# Designing a minibinder against an Amycolatopsis xylanica lipoprotein

The target was a predicted lipoprotein with a conserved Yx(FWY)xxD motif from Amycolatopsis xylanica, possibly just one domain of it.

Target sequence: MWWRGDDPVAPIVVGGRAVQAPVTEQLSATPQVPPPAAKPAPSAPARIAAVRLPTLGNAVVDGDGAVLYRYDRDSARPSMSACVDACTRTWPPVLTAGTPVAVGIDPRLVGTIPRADGTWQVTLGGWPLYRNATASPGKWTGQGVSLTWFAVGPDGSENLNGLPASPTG

Starting binder sequence: QRRRSRSRRRRRFRRNRRRLIRRKLRRLLERYFPRGSPEFERMWREFERRFEAADENGDEEEIYRAMEEFARDLLDFAREERRRR

This is the structural model for those sequences.
């Protein structure tokens, strides 16, 4: 039996401050893991953009406005991801088909690395980039998680602002 | 004549990364958590003891486990402080 919550409520992003929509009680669990029937294959170049948010400050978002993160266990030089398997379900890599489109970011700082499944992940300043699976547009619920996940600035440096992160985690 | 220099460089990279992480944590905590809170200072001392022990043993997985648990404790502490105000 599948419980579908209400239709995804479009988050309101006004002036860089995120407003969390009312959350239906999460008492019934639905299977969250999609079947791994096929490899995820991006069909278009990833888009990333530098933005300035009132509390978080300088950050990078994807084409949907979701804040992007880097992971302390990764490496920038050489560019290497330590987030594999179950980690990627919580922190989906930002994948691209071809050269990423970057706005407000020096394109010489943007790169890609191969993943074991044959996909390509976007890097910034050598750091692999990720979404947070619980993301809502205009929120930074992944900020400071485990004290190892942080939003990035336009040069790939860590953004240490905006703590504590949203408690809706 | 294969040298073991790659192994030494990897160990040096990991040690340098741990030092950077510790410095970052200190800055974050000084910035976001008031000094002088007895509860915070207890939590910080316990974490630091655990971090130092794991670092001496080269147990990198325990370091990250300790960080994850400390992060959870900090979030709970911060939520409780906001609720009481």
């Amino acid at each position: 039996m599948w419980w579908r919550g209400d239709d995804p409520v479009a988050p309101i992003v006004v002036g860089g401050r995120a407003v969390q929509a009312p959350v239906t009680e999460q008492l019934s669990a639905t299977p969250q893991v999609p079947p791994p029937a096929a490899k995820p294959a991006p069909s278009a170049p990833a888009r990333i953009a530098a933005v300035r948010l009132p509390t978080l400050g300088n950050a990078v978002v994807d084409g949907d406005g979701a804040v992007l993160y880097r992971y302390d266990r990764d490496s920038a030089r050489p560019s290497m991801s330590a987030c594999v398997d179950a980690c990627t379900r919580t922190w989906p890599p930002v994948l691209t088909a071809g050269t990423p489109v970057a706005v407000g970011i020096d394109p010489r700082l943007v790169g890609t690395i191969p993943r074991a499944d044959g996909t390509w992940q976007v890097t910034l300043g050598g750091w692999p980039l990720y979404r947070n699976a619980t993301a809502s547009p205009g929120k930074w619920t992944g900020q400071g998680v485990s004290l190892t996940w942080f939003a990035v600035g336009p040069d790939g440096s860590e953004n240490l602002n905006g703590l504590p992160a949203s408690p809706t985690g | 004549q294969r040298r073991r220099s790659r192994s030494r460089r990897r160990r040096r990279f990991r040690r340098n990364r741990r030092r950077l992480i510790r410095r970052k944590l200190r800055r974050l905590l000084e910035r976001y958590f008031p000094r002088g809170s007895p509860e915070f200072e207890r939590m910080w001392r316990e974490f630091e003891r655990r971090f130092e022990a794991a670092d001496e043993n080269g147990d990198e997985e325990e370091i990250y486990r300790a960080m994850e648990e400390f992060a959870r404790d900090l979030l709970d502490f911060a939520r409780e402080e906001r609720r009481r105000r």

All structures and binding effects were predicted by computer rather than measured.

## Mutant 1

The mutant with I to Y at position 21, R to D at 72 and R to A at 82 was predicted to engage the target far less strongly than the parent sequence. No reliable binding arrangement emerged. Binder I21 (helix 1) and R72 (helix 3) had made no steady contact, and R82 (helix 3) only grazed target P164, so the old contacts did not explain the loss.

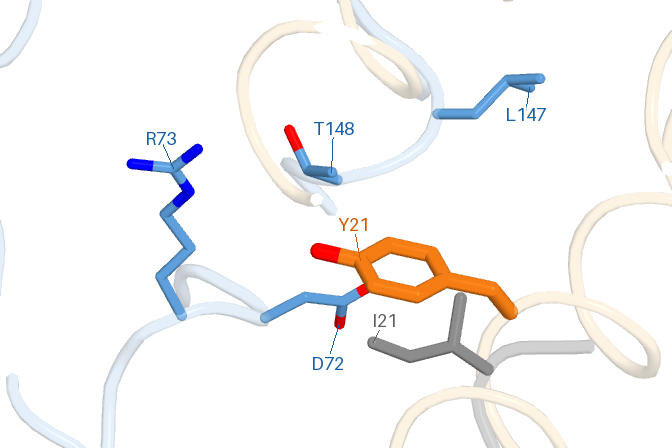
I to Y at 21 on the parent's pose, with target D72, R73, L147 and T148 (old side chain gray, new orange, target blue). These views use one predicted model apiece and draw its polar contacts as dashes; the text goes by what most predictions agree on, which may be fewer bonds.

## Mutant 2

Swapped into the parent sequence, R to P at position 17, E to I at 68 and L to E at 74 severely impaired predicted binding. The complex could not be modelled with confidence. Binder R17 had hydrogen-bonded to the backbone of target R73 and D74; proline cannot donate such bonds and may have distorted helix 1. In helix 3, E68 and L74 had merely brushed target S146 and L147, respectively.

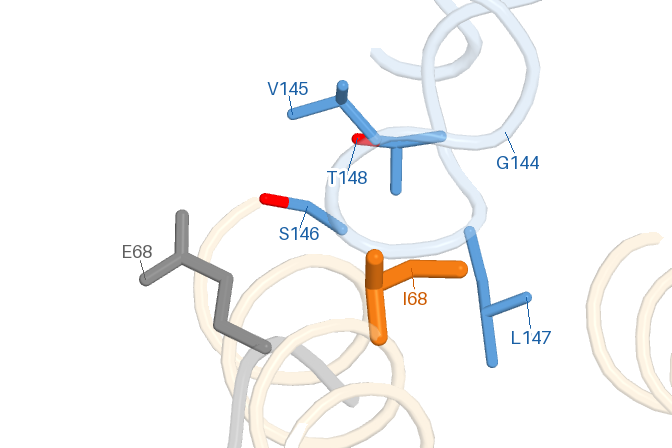
E to I at 68 on the parent's pose, with target S146, L147 and T148.

## Mutant 3

With Y to Q at position 64, L to F at 75 and R to Q at 79, the mutant was predicted to bind less strongly than the parent sequence. In helix 3, Y64 had rested against target R73 and T148, whereas Q64 only skimmed S146. Binder F75 met target L163 and P164, and Q79 grazed P164. The binder moved, losing its backbone hydrogen bonds to target R73 and L160, which may have outweighed the new hydrophobic contact.

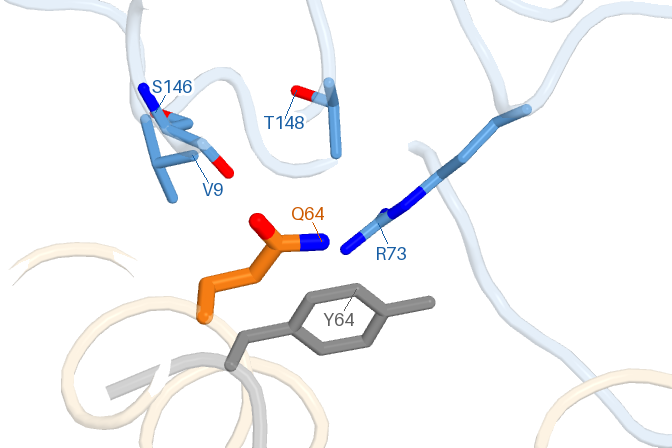
Y to Q at 64, old binder on the new pose, with target R73, S146 and T148.

## Mutant 4

Under R to Q at position 17, E to W at 60 and R to M at 79, predicted affinity fell steeply. No dependable pose was found. Of these binder residues, only R17 had made steady contact, so the shorter glutamine perhaps failed to reach the backbone of target R73 and D74.

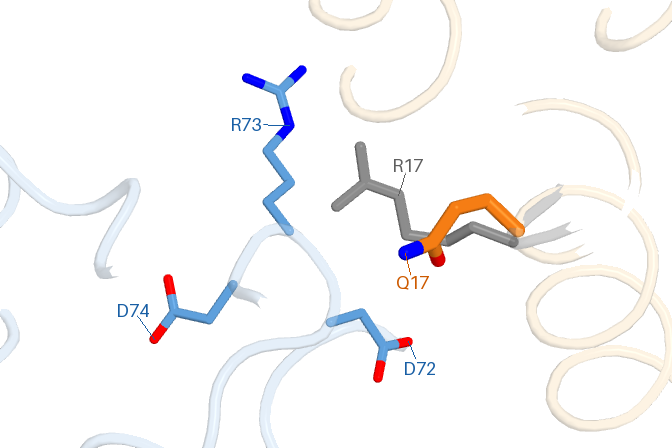
R to Q at 17 on the parent's pose, with target D72, R73 and D74.

## Mutant 5

The mutant carrying R to N at position 17, K to I at 24 and L to D at 25 was expected to engage the target much more weakly than the parent sequence. Its placement was uncertain. Besides removing R17, it lost K24, whose charge paired with target D72 and E158 while its side chain lay against F150 and L160. Isoleucine cannot form salt bridges, and D25 replaced a hydrophobic partner of target L147 with a charge. Any of these helix 1 mutations could have been responsible.

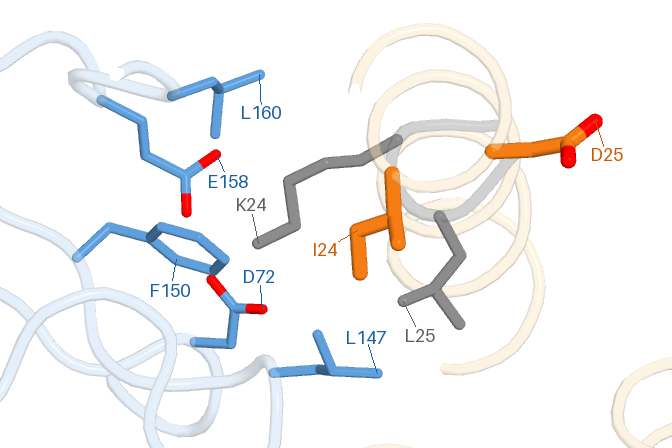
K to I at 24 and L to D at 25 on the parent's pose, with target D72, L147, F150 and E158.

## Mutant 6

Introducing K to D at position 24, Y to W at 32 and R to P at 79 greatly impaired predicted binding. No credible complex resulted. Binder D24 would probably have repelled target D72 and E158. At 32 in helix 1, tryptophan lacked the hydroxyl of the tyrosine that had hydrogen-bonded to the backbone of target L160 and G162. Proline may also have disrupted helix 3.

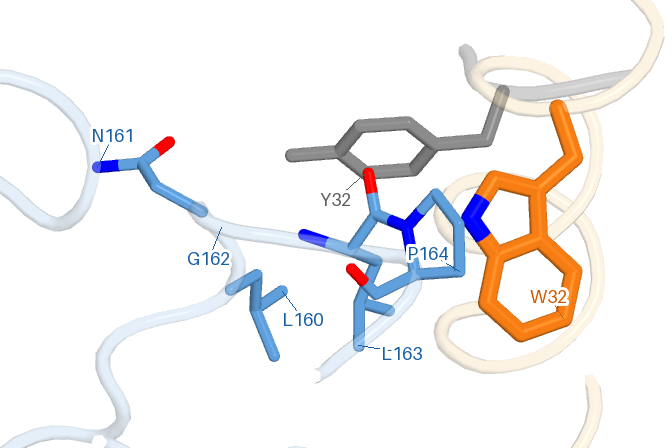
Y to W at 32 on the parent's pose, with target L160, N161, G162 and L163.

## Mutant 7

With S to R at position 7, R to H at 23 and L to F at 25, the mutant was predicted to bind more strongly than the parent sequence. None of the new helix 1 residues touched the target steadily, although L25 had contacted target L147. The binder repositioned, bringing R27 and R31 against target L160 in place of K24 and L28, with R31 also hydrogen-bonding to its backbone. The benefit therefore seemed indirect. This mutant became the parent sequence.

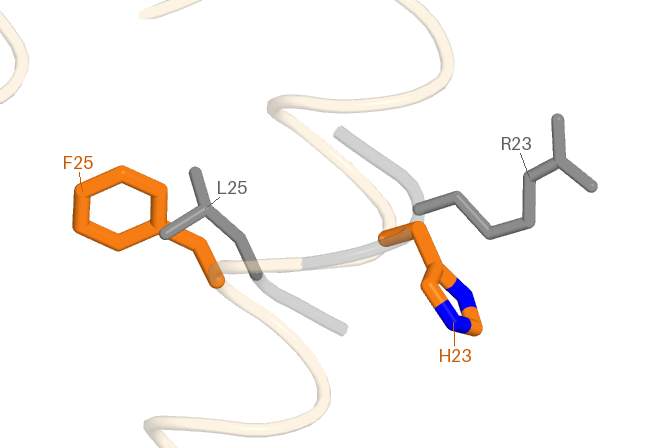
L to F at 25 and R to H at 23, old binder on the new pose, with no target residue close enough to draw.

## Mutant 8

Under I to L at position 21, L to W at 28 and L to Q at 75, computed affinity dropped sharply. The binder found no convincing position. Its L28 (helix 1) had nestled against target L147 and F150, and its L75 (helix 3) against L147 and P164. Tryptophan may have been too bulky for this hydrophobic patch, or glutamine too polar.

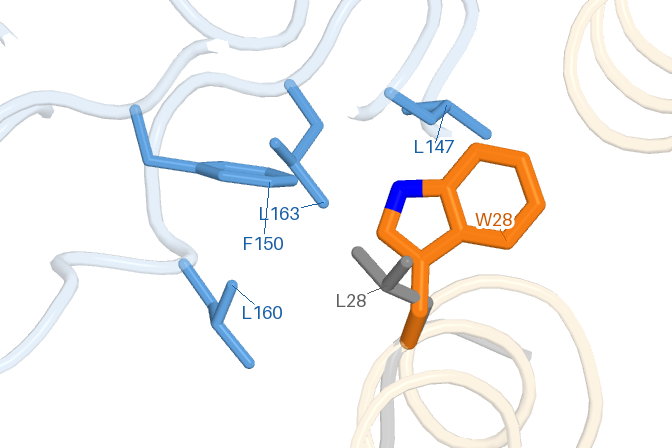
L to W at 28 on the parent's pose, with target L147, F150, L160 and L163.

## Mutant 9

The mutant with R to N at position 10, R to E at 17 and R to F at 31 was predicted to engage the target less strongly than the parent sequence. Binder positions 10 and 17 made no steady contact before or after. In helix 1, R31 had hydrogen-bonded to target N161 and the L160 backbone, which phenylalanine could not do. F31 lay along target L163, P164 and A165, while binder Y32 lost contacts there, suggesting competition for one surface.

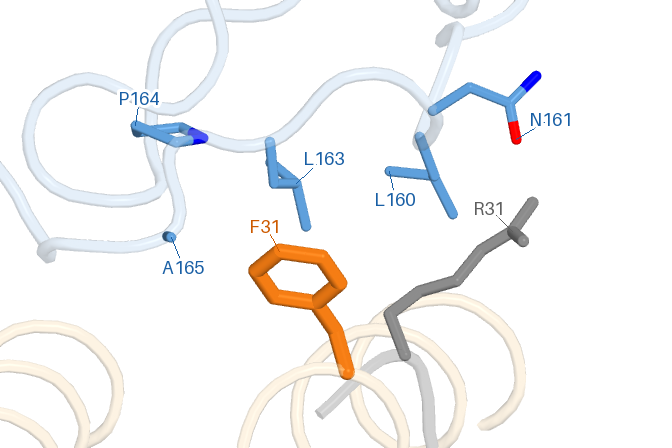
R to F at 31, with target L160, N161, L163, P164 and A165.

## Mutant 10

Swapped into the parent sequence, E to D at position 61, Y to L at 64 and R to D at 65 boosted predicted binding. All three helix 3 positions faced target R73. Binder D61 and L64 only grazed it, giving up a salt bridge and a packing contact, but D65 formed a new salt bridge. Replacing a positive neighbor of R73 with a negative one plausibly helped. All three mutations were carried forward.

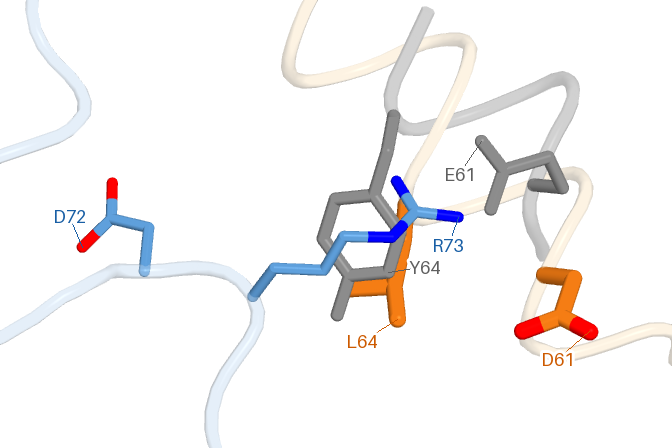
Y to L at 64 and E to D at 61, with target D72 and R73.

## Mutant 11

With K to Y at position 24, L to N at 28 and D to E at 65, the mutant was expected to bind far less strongly than the parent sequence. Modelling gave no trustworthy arrangement. Binder Y24 could not replace the salt bridge to target D72, and polar N28 probably suited L147 and F150 poorly. E65 kept the charge that had paired with target R73, making it a less likely cause.

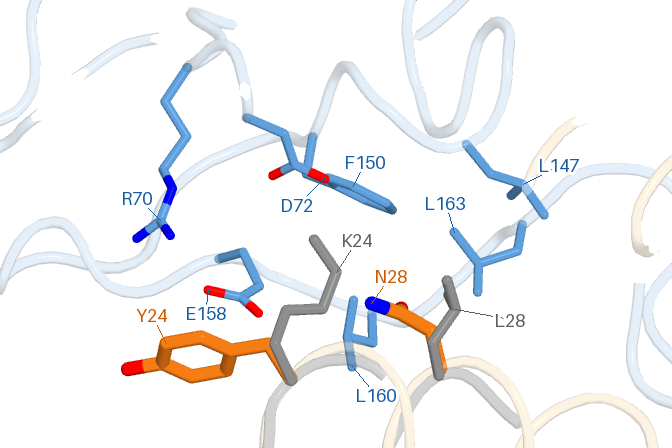
K to Y at 24 and L to N at 28 on the parent's pose, with target D72, L147, F150 and E158.

## Mutant 12

Under R to L at position 27, Y to L at 32 and R to A at 82, predicted affinity moved far downward. Binder L27 preserved the contact with target L160, but A82 lost that with A165. Binder Y32 had touched target L147, L163, A165 and S166 and hydrogen-bonded to the P164 backbone; L32 only brushed P164. Losing this broad aromatic contact was a likely contributor.

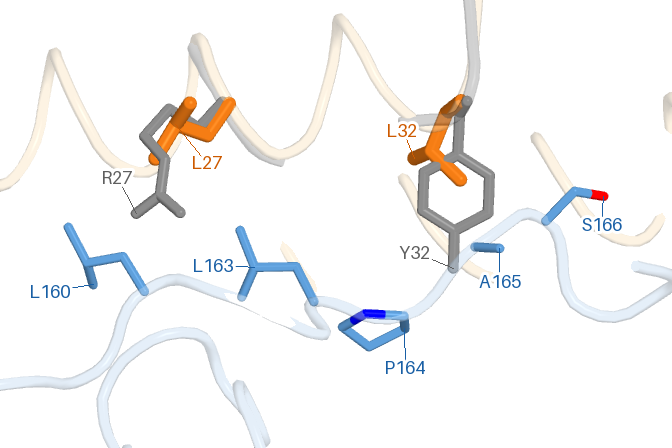
Y to L at 32 and R to L at 27, old binder on the new pose, with target L160, L163, P164 and A165.

## Mutant 13

The mutant bearing Y to Q at position 32, D to E at 61 and L to V at 75 engaged the target less strongly than the parent sequence in the prediction. Binder Q32 made no steady contact, and V75 met target L163 and A165 instead of L147 and P164. As the binder moved, E60 and E61 took over salt bridges to target R73 from D65 and E68. This exchange apparently did not offset the lost tyrosine contacts.

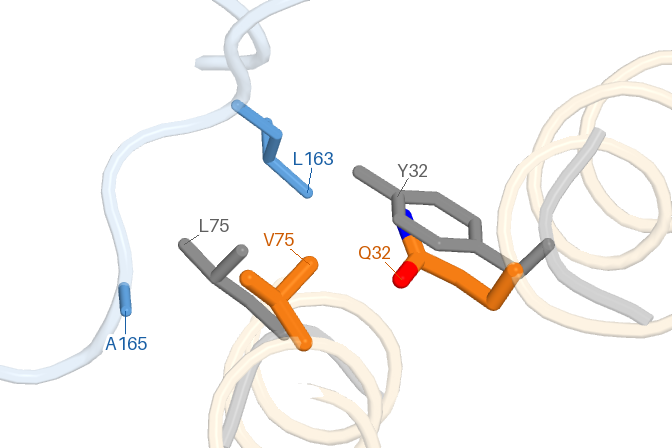
L to V at 75 and Y to Q at 32, old binder on the new pose, with target L163 and A165.

## Mutant 14

Introducing R to L at position 27, L to Y at 28 and R to E at 79 badly impaired predicted binding. Binder L27 still met target L160, and E79 lost only a faint contact with A165. Binder Y28 touched target L147 but, unlike leucine, not F150, and binder Y32, L74 and L75 all came away from L147. The larger ring may have pried the hydrophobic cluster apart.

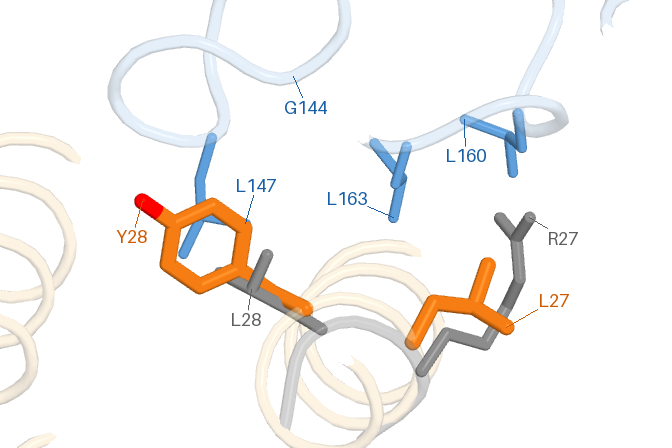
L to Y at 28 and R to L at 27, old binder on the new pose, with target L147, L160 and L163.

## Mutant 15

With R to N at position 27, L to Q at 64 and E to L at 68, the mutant was predicted to bind more strongly than the parent sequence. Binder N27 stayed against target L160. Where L64 had only grazed target R73, Q64 leaned on W3 and hydrogen-bonded to the backbone of D72, R73 and D74. Binder L68 lay against target D72 and R73. These contacts seemingly outweighed the lost salt bridges from binder positions 65 and 68 to R73. Q64 had formed no such bonds in mutant 3, so its value probably depended on its surroundings. This mutant became the parent sequence.

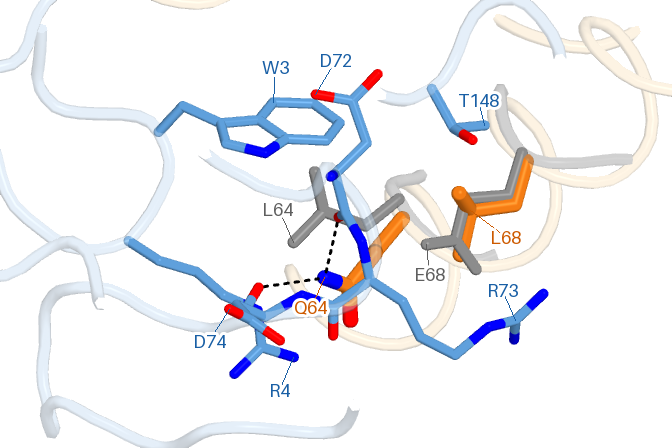
L to Q at 64 and E to L at 68, old binder on the new pose, with target W3, D72, R73 and D74.

## Mutant 16

Under R to K at position 31, L to E at 68 and R to D at 72, computed affinity declined greatly. Binder K31 hydrogen-bonded to target N161 instead of the L163 backbone. Charge pairing looked better, since binder D65 and E68 bridged to target R73 and mutating R72 removed a nearby like charge. However, the binder shifted, and Q64 lost its bond to the target D72 backbone and Y32 its contact with L147, which possibly mattered more.

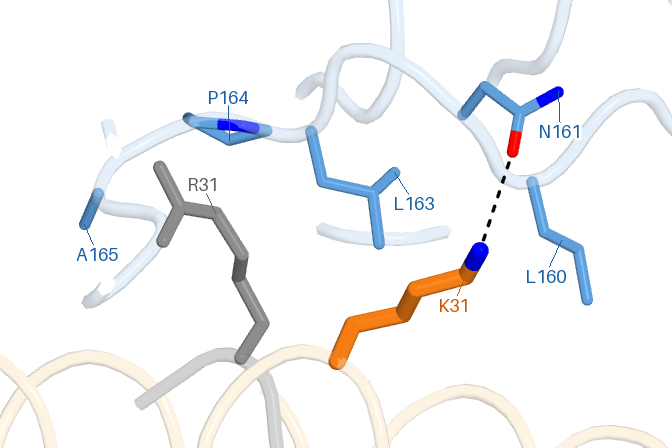
R to K at 31, with target L160, N161, L163 and A165.

## Mutant 17

The mutant with N to L at position 27, Y to L at 32 and L to E at 68 was predicted to engage the target far less strongly than the parent sequence. Binder L27 still touched target L160, but L32 only skimmed P164 through P167, whereas Y32 had rested on L147 and P167. Again E68 paired with target R73 while binder Q64 lost its bond to D72, hinting that the salt bridge favored a poorer arrangement.

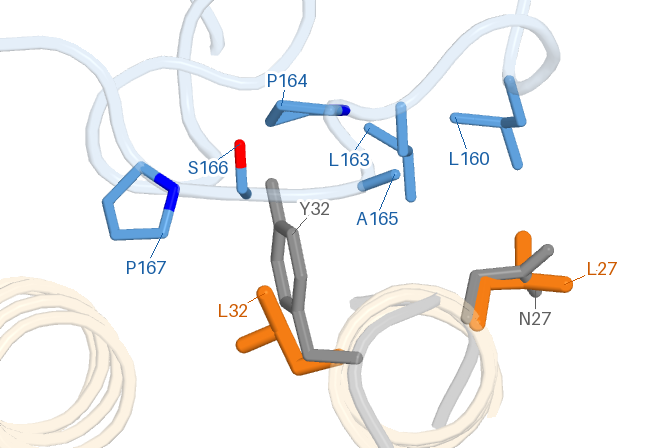
Y to L at 32 and N to L at 27, old binder on the new pose, with target L160, L163, P164 and P167.

## The best design and what the target wants

Mutant 15, which also carried the mutations of mutants 7 and 10, was the best design. It had a confidently modelled interface and far stronger predicted binding than the start.

Final binder sequence: QRRRSRRRRRRRFRRNRRRLIRHKFRNLLERYFPRGSPEFERMWREFERRFEAADENGDEDEIQDAMLEFARDLLDFAREERRRR

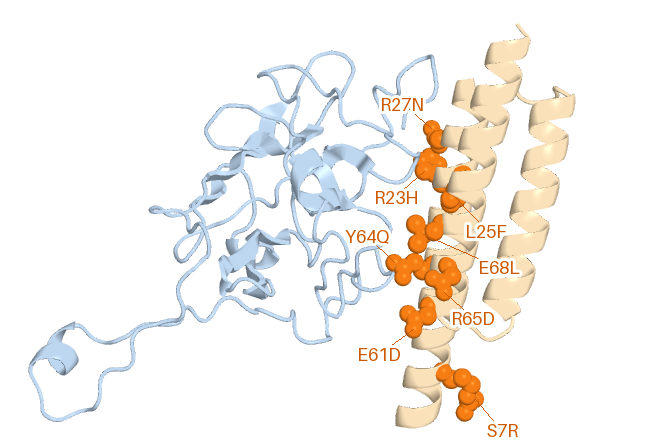
The final complex, with the target pale blue, the binder pale orange and side chains differing from the start as orange spheres.

Because mutations came in groups, preferences at single positions remained inferences. In binder helix 1, the predictions favored a long, positive side chain at 24, where lysine paired with target D72 and E158, and a moderately sized hydrophobic one at 28, where leucine met L147, F150 and L163. They also favored arginine at 31 and tyrosine at 32 against the target's C-terminal loop, and R17, which finally lay with I21 against target W3.

In helix 3, the predictions favored leucines at 74 and 75 to cover target L147, and a hydrogen-bonding Q64 together with a hydrophobic L68 at the target's D72 to D74 loop. They argued against removing the charge at 24, placing bulky or polar residues at 28, replacing Y32, putting proline in the helices, or pursuing salt bridges to target R73 at the expense of backbone hydrogen bonds.